# Swapping residues in a minibinder for a cupredoxin-like protein

The target was a cupredoxin-like domain-containing protein from *Alicyclobacillus*.

Target sequence: MLRTITSILCLTFLSTAFNHPAVKMSAVANSALVQVVITDKQIRPSFIRAVESEPLKLHIENRGKSIHNLVIPAFYIFTQNLRPGESVDVSFSPEKTGLFDYYSDKNSIPEPALKGKLQVVEK

Starting minibinder: MSFEEEADEFLRERGYQIDFKRLVAHMDEESRRILLEARREKGSPEALAEFIIEFVKEKLRSQ

All structures and binding outcomes here were predicted by computer, and none was measured.

## Step 1: L23→I

L23, in the binder's second helix, rested against the target's Y76 and F78. With isoleucine there, computed binding went down.

I23 still touched both rings, and binder Q17 reached target T79. However, binder D19 lost its backbone hydrogen bond to target F78, and binder R22 let go of target N69 and N81. Isoleucine branches closer to the backbone, which may have nudged its neighbors out of place. The starting sequence remained the working design.

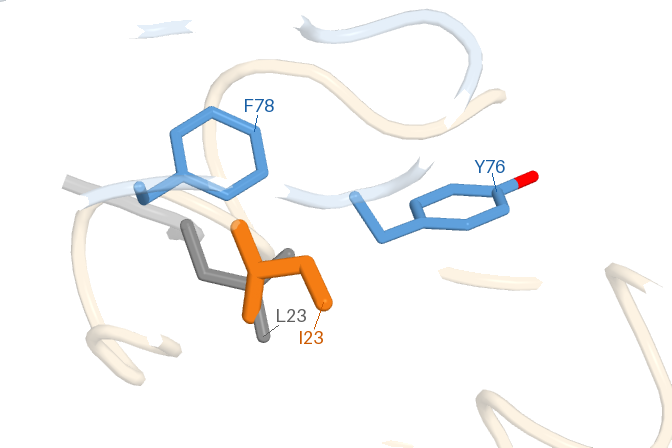
L23→I beside target Y76 and F78, with the old side chain gray, the new one orange and target residues blue. Dashes in these pictures mark polar contacts in a single prediction; a bond that most other predictions lack is treated as absent in the text.

## Step 2: G15→R

The binder's loop residue G15 only grazed target S91. Predicted binding was essentially unchanged by the swap.

The arginine found no lasting partner, which probably explains the indifference, although binder H26 picked up target P73. G15 stayed.

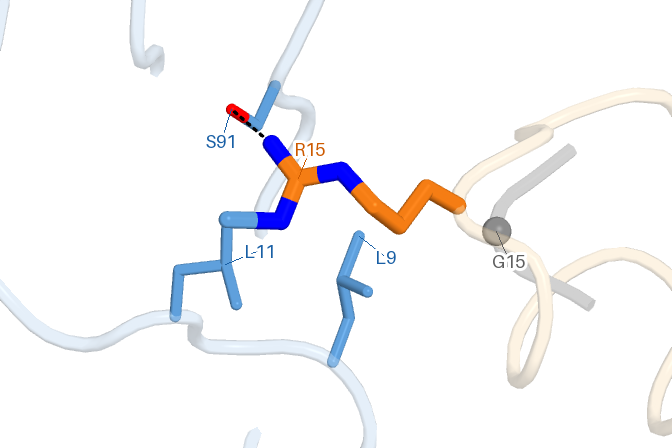
G15→R with target L9, L11 and S91.

## Step 3: Q17→H

In the same loop, binder Q17 lay against target V90 and hydrogen-bonded, backbone to backbone, with target F78. Histidine made this a far better predicted binder.

H17 kept those contacts, added packing against target I77 and hydrogen-bonded to the backbone of target S91. Binder D19 also settled against target Q80. A flat ring with polar nitrogens seems to suit this spot, where nonpolar side chains lie beside accessible backbone. The swap entered the working design.

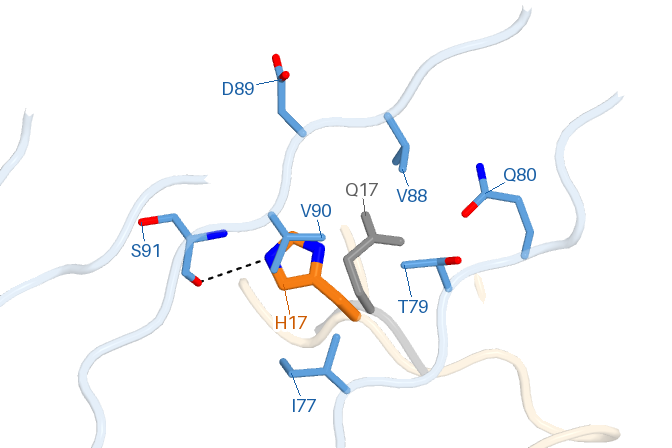
Q17→H with target residues including I77, V90 and S91.

## Step 4: I18→F

Next along the binder loop, I18 lightly brushed target Y76 and F78. Computed binding fell sharply with phenylalanine.

F18 made fuller contact with both rings, but binder D19 lost its backbone bond to target F78 and its contact with Q80, while binder R22 stopped packing against target N69. The extra bulk probably gained its contacts at the expense of the loop's fit.

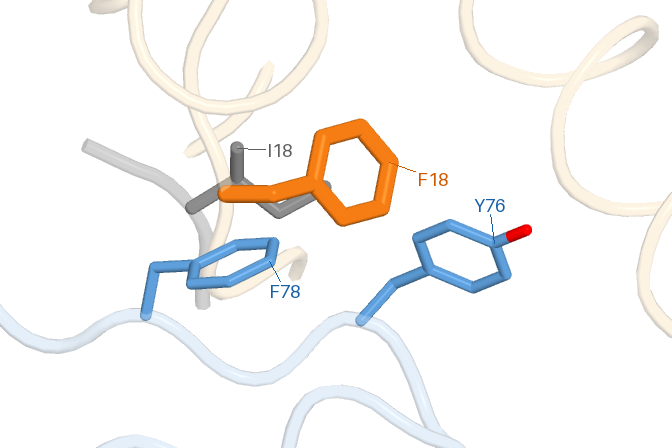
I18→F next to target Y76 and F78.

## Step 5: H26→E

H26, in the binder's second helix, touched target V71, F78 and S108 and hydrogen-bonded to D105. The swap was expected to reduce affinity greatly.

E26 held only F78. Despite new contacts elsewhere, binder H17 lost target I77 and S91, and binder D19 lost its backbone bond. A negative charge near the target's acidic D105 may have shifted the binder.

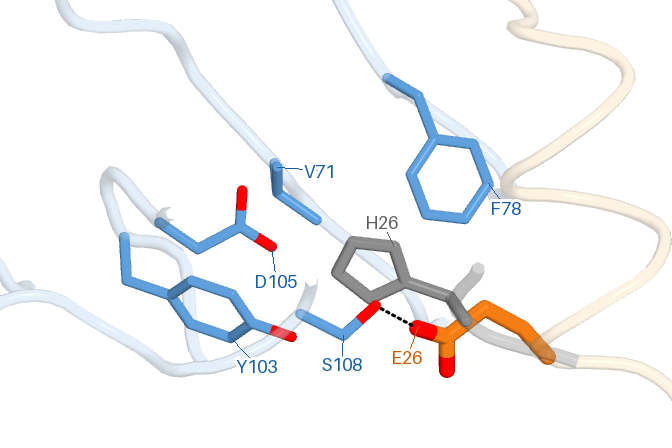
H26→E among target V71, F78, Y103, D105 and S108.

## Step 6: R22→N

One turn earlier, binder R22 formed a salt bridge with target D105 and hydrogen-bonded to target N69 and the T79 backbone. Predicted binding was much reduced with asparagine.

The variant could not be placed reliably on the target. Short and neutral, asparagine presumably could neither span those partners nor complement D105's charge.

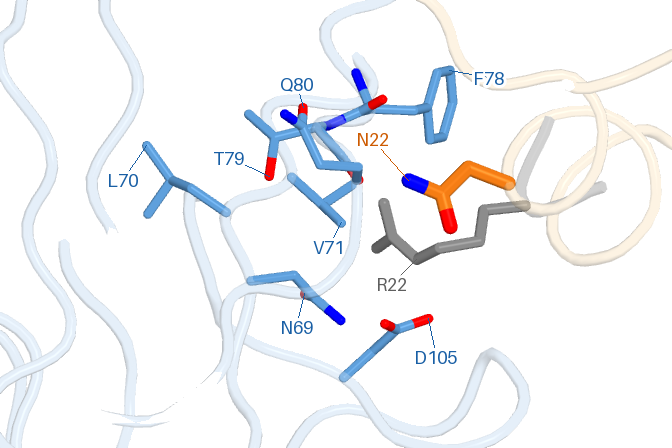
R22→N overlaid on the earlier pose, near target N69, T79 and D105.

## Step 7: L23→I

This swap returned, now alongside H17, with binder L23 still against target Y76 and F78. The result was a far poorer predicted binder.

This time I23 kept F78 but lost Y76. The contacts lost differed from step 1, but both results suggest that leucine's shape mattered as well as its greasiness.

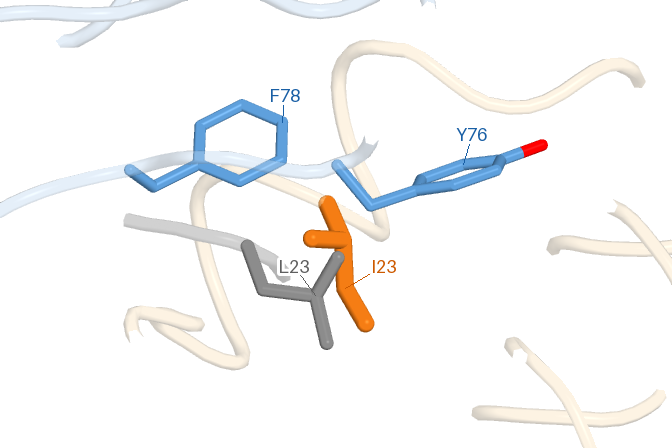
L23→I with target Y76 and F78.

## Step 8: L23→K

Lysine then replaced the same binder leucine against target Y76 and F78. Computed binding dropped steeply.

No dependable binding arrangement emerged. A likely cause was the cost of burying a charged group where a nonpolar side chain had fitted.

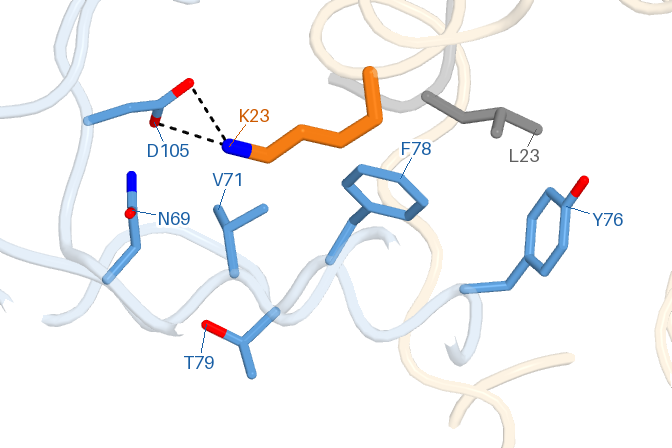
L23→K with target residues including V71, Y76, F78 and D105.

## Step 9: I18→G

Glycine removed the side chain of binder I18, which had only skimmed target Y76 and F78. Predicted binding was strongly reduced.

G18 faintly touched F78, while binder D19 lost target Q80 and binder L23 lost target Y76. Isoleucine may have braced its neighbors, a job that flexible glycine would do poorly.

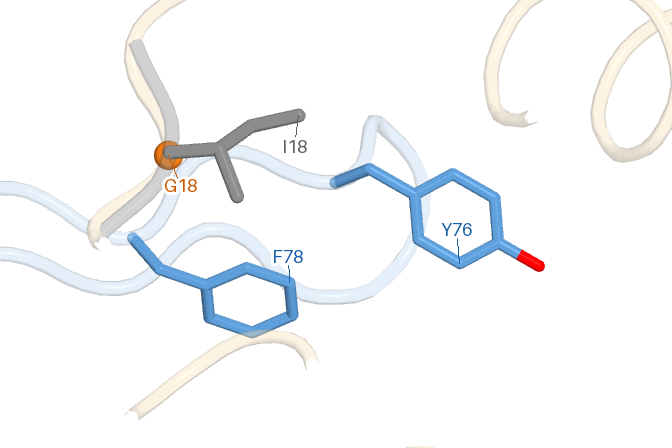
I18→G beside target Y76 and F78.

## Step 10: V56→W

V56, in the binder's fourth helix, leaned on target Y76. With tryptophan, computed binding went far down.

The prediction gave no trustworthy pose. The large indole probably did not fit the space valine had occupied beside Y76.

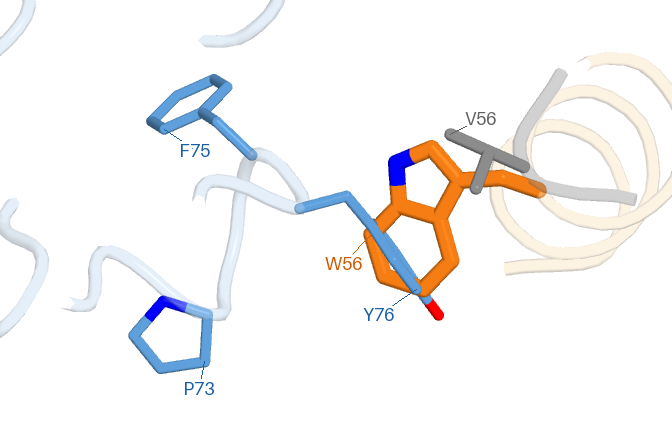
V56→W superimposed on the earlier pose, with target P73, F75 and Y76.

## Step 11: V56→Y

Tyrosine was next to replace binder V56 against target Y76. It too gave a much poorer predicted binder.

Again the binder's placement was uncertain. Both aromatic swaps point to limited room, though neither showed whether the crowding would be against the target or within the binder.

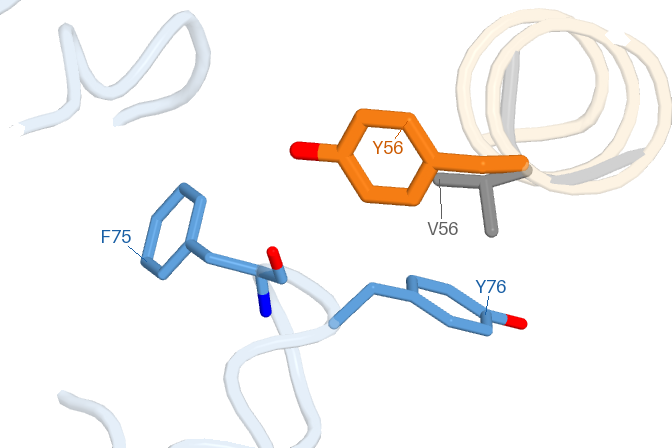
V56→Y laid over the earlier pose, beside target F75 and Y76.

## Step 12: H26→L

Leucine replaced binder H26, which touched target V71, F78 and S108 and hydrogen-bonded to D105. Predicted binding stayed about level, and the working design kept histidine.

L26 lay against target P73 and Y76 instead. Binder H17 lost target I77 and traded its S91 bond for one to the D89 backbone, while binder D19 exchanged its backbone bond to target F78 for packing. The new nonpolar contacts may have offset the losses.

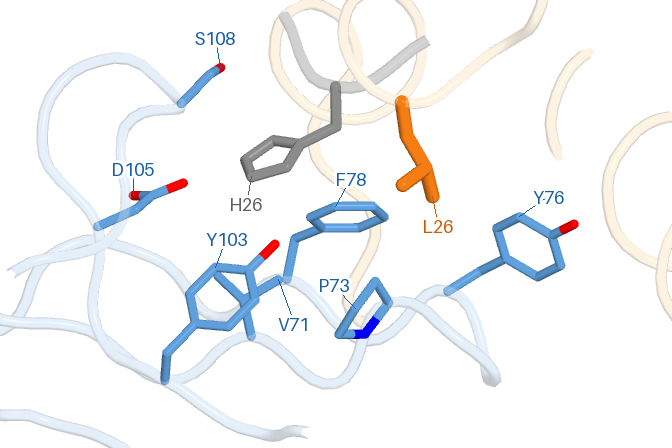
H26→L with target residues including V71, P73, Y76 and D105.

## Step 13: K59→R

K59, in the binder's fourth helix, lay against target Y76. Arginine was expected to enhance affinity substantially.

R59 touched the same tyrosine, and binder H26 gained a hydrogen bond to target Y103. Arginine keeps the positive charge, and its flat tip may sit better against an aromatic ring, although the contacts alone hardly explain so large a gain. R59 joined H17 in the working design.

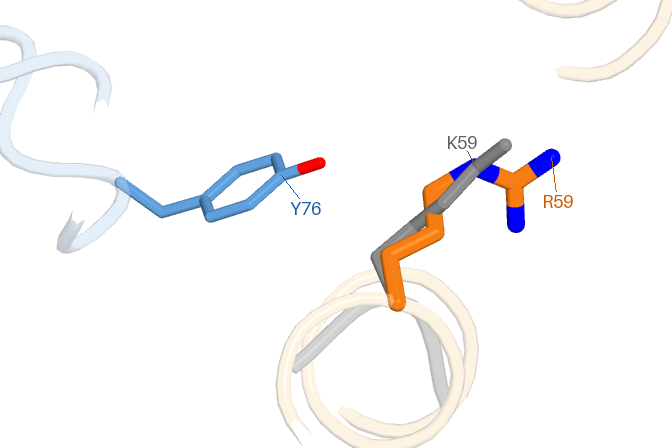
K59→R beside target Y76.

## Step 14: I18→R

In the updated working design, binder I18 rested against target Y76. Swapping in arginine sent computed binding sharply down.

No convincing pose was found. With phenylalanine and glycine also unfavorable, this position appeared to need a medium-sized nonpolar side chain.

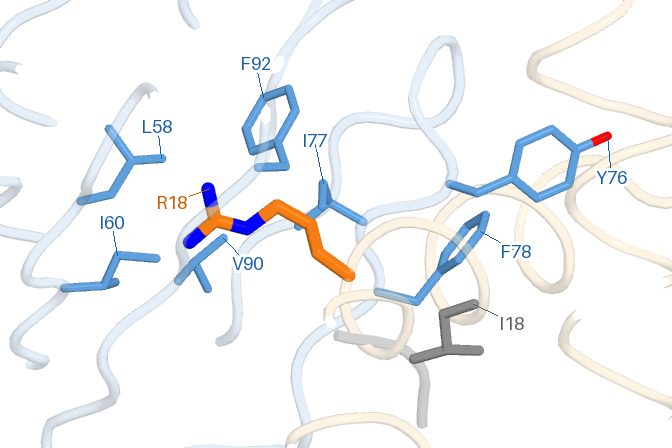
I18→R overlaid on the earlier pose, near target Y76, I77, F78 and V90.

## Step 15: R22→N

Asparagine was tried again at binder R22, which now touched target N69, V71 and F78, hydrogen-bonded to N81 and the T79 backbone, and paired with D105. Once more, predicted binding was greatly reduced.

As in step 6, the complex was uncertain, supporting the idea that arginine's reach and charge anchored this region.

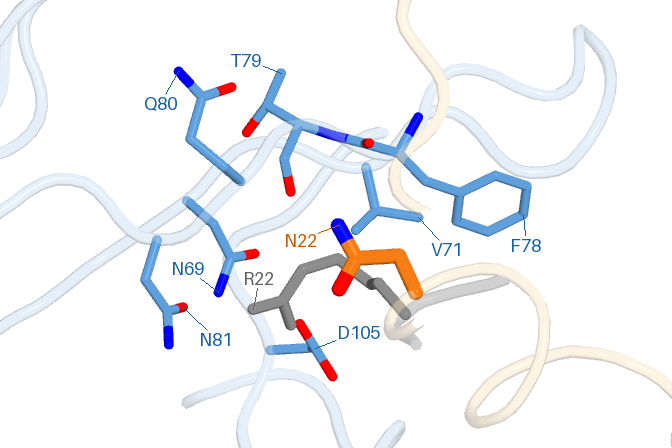
R22→N superimposed on the earlier pose, with target N69, T79, N81 and D105.

## Step 16: H26→L

Leucine also returned at binder H26, which now hydrogen-bonded to target Y103 and touched V71, F78, D105 and S108. This time the variant was a far poorer predicted binder.

L26 contacted target P73, Y76 and F78, and the binder's loop contacts rearranged much as in step 12. Histidine may have become more valuable once it reached Y103, making a previously neutral swap costly.

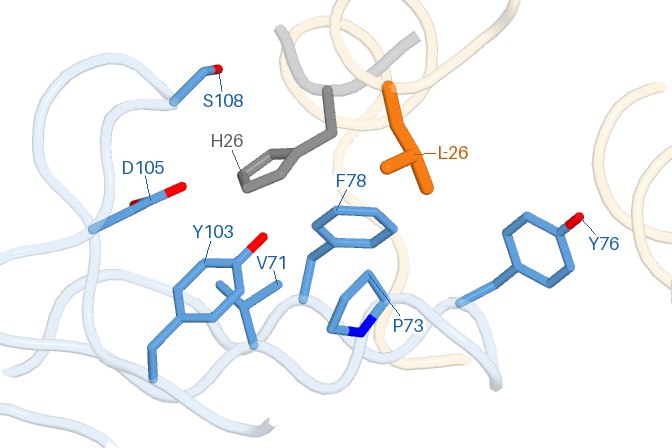
H26→L with target residues including P73, Y76, F78 and Y103.

## The resulting design

The best design carried Q17→H and K59→R. It was a far better predicted binder than the start, with a confidently modelled interface.

Final sequence: MSFEEEADEFLRERGYHIDFKRLVAHMDEESRRILLEARREKGSPEALAEFIIEFVKERLRSQ

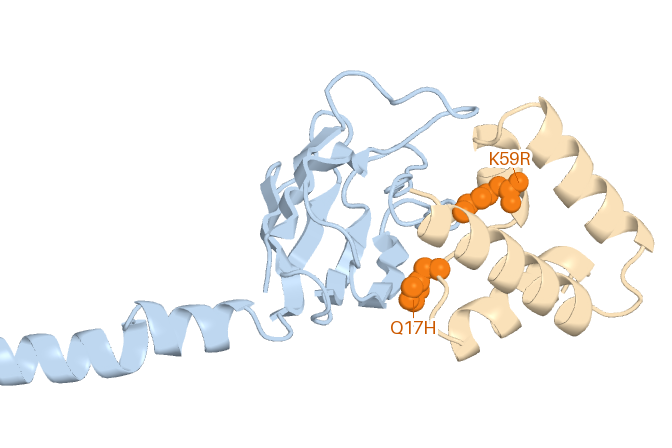
The final complex, with the target pale blue, the binder pale orange and its changed side chains, H17 and R59, as orange spheres.

## What this target wants

The predictions favored a binder built around the target's Y76 and F78. Binder H17 and D19 paired their backbones with F78, while binder I18, L23, M27, V56, R59 and L60 gathered around Y76. Among the residues tried, the preferences were histidine at 17, isoleucine at 18, leucine at 23, compact valine at 56 and arginine at 59.

On the polar side, they favored a long, positive arginine at binder position 22 to reach target T79, N81 and D105, and a hydrogen-bonding histidine at 26 near target Y103.

They disfavored aromatic bulk at binder positions 18 and 56, positive charge at 18 and 23, glycine at 18, a short neutral residue at 22 and an acid at 26. Even isoleucine at 23 reduced predicted binding, and leucine at 26 was tolerated only before R59 arrived.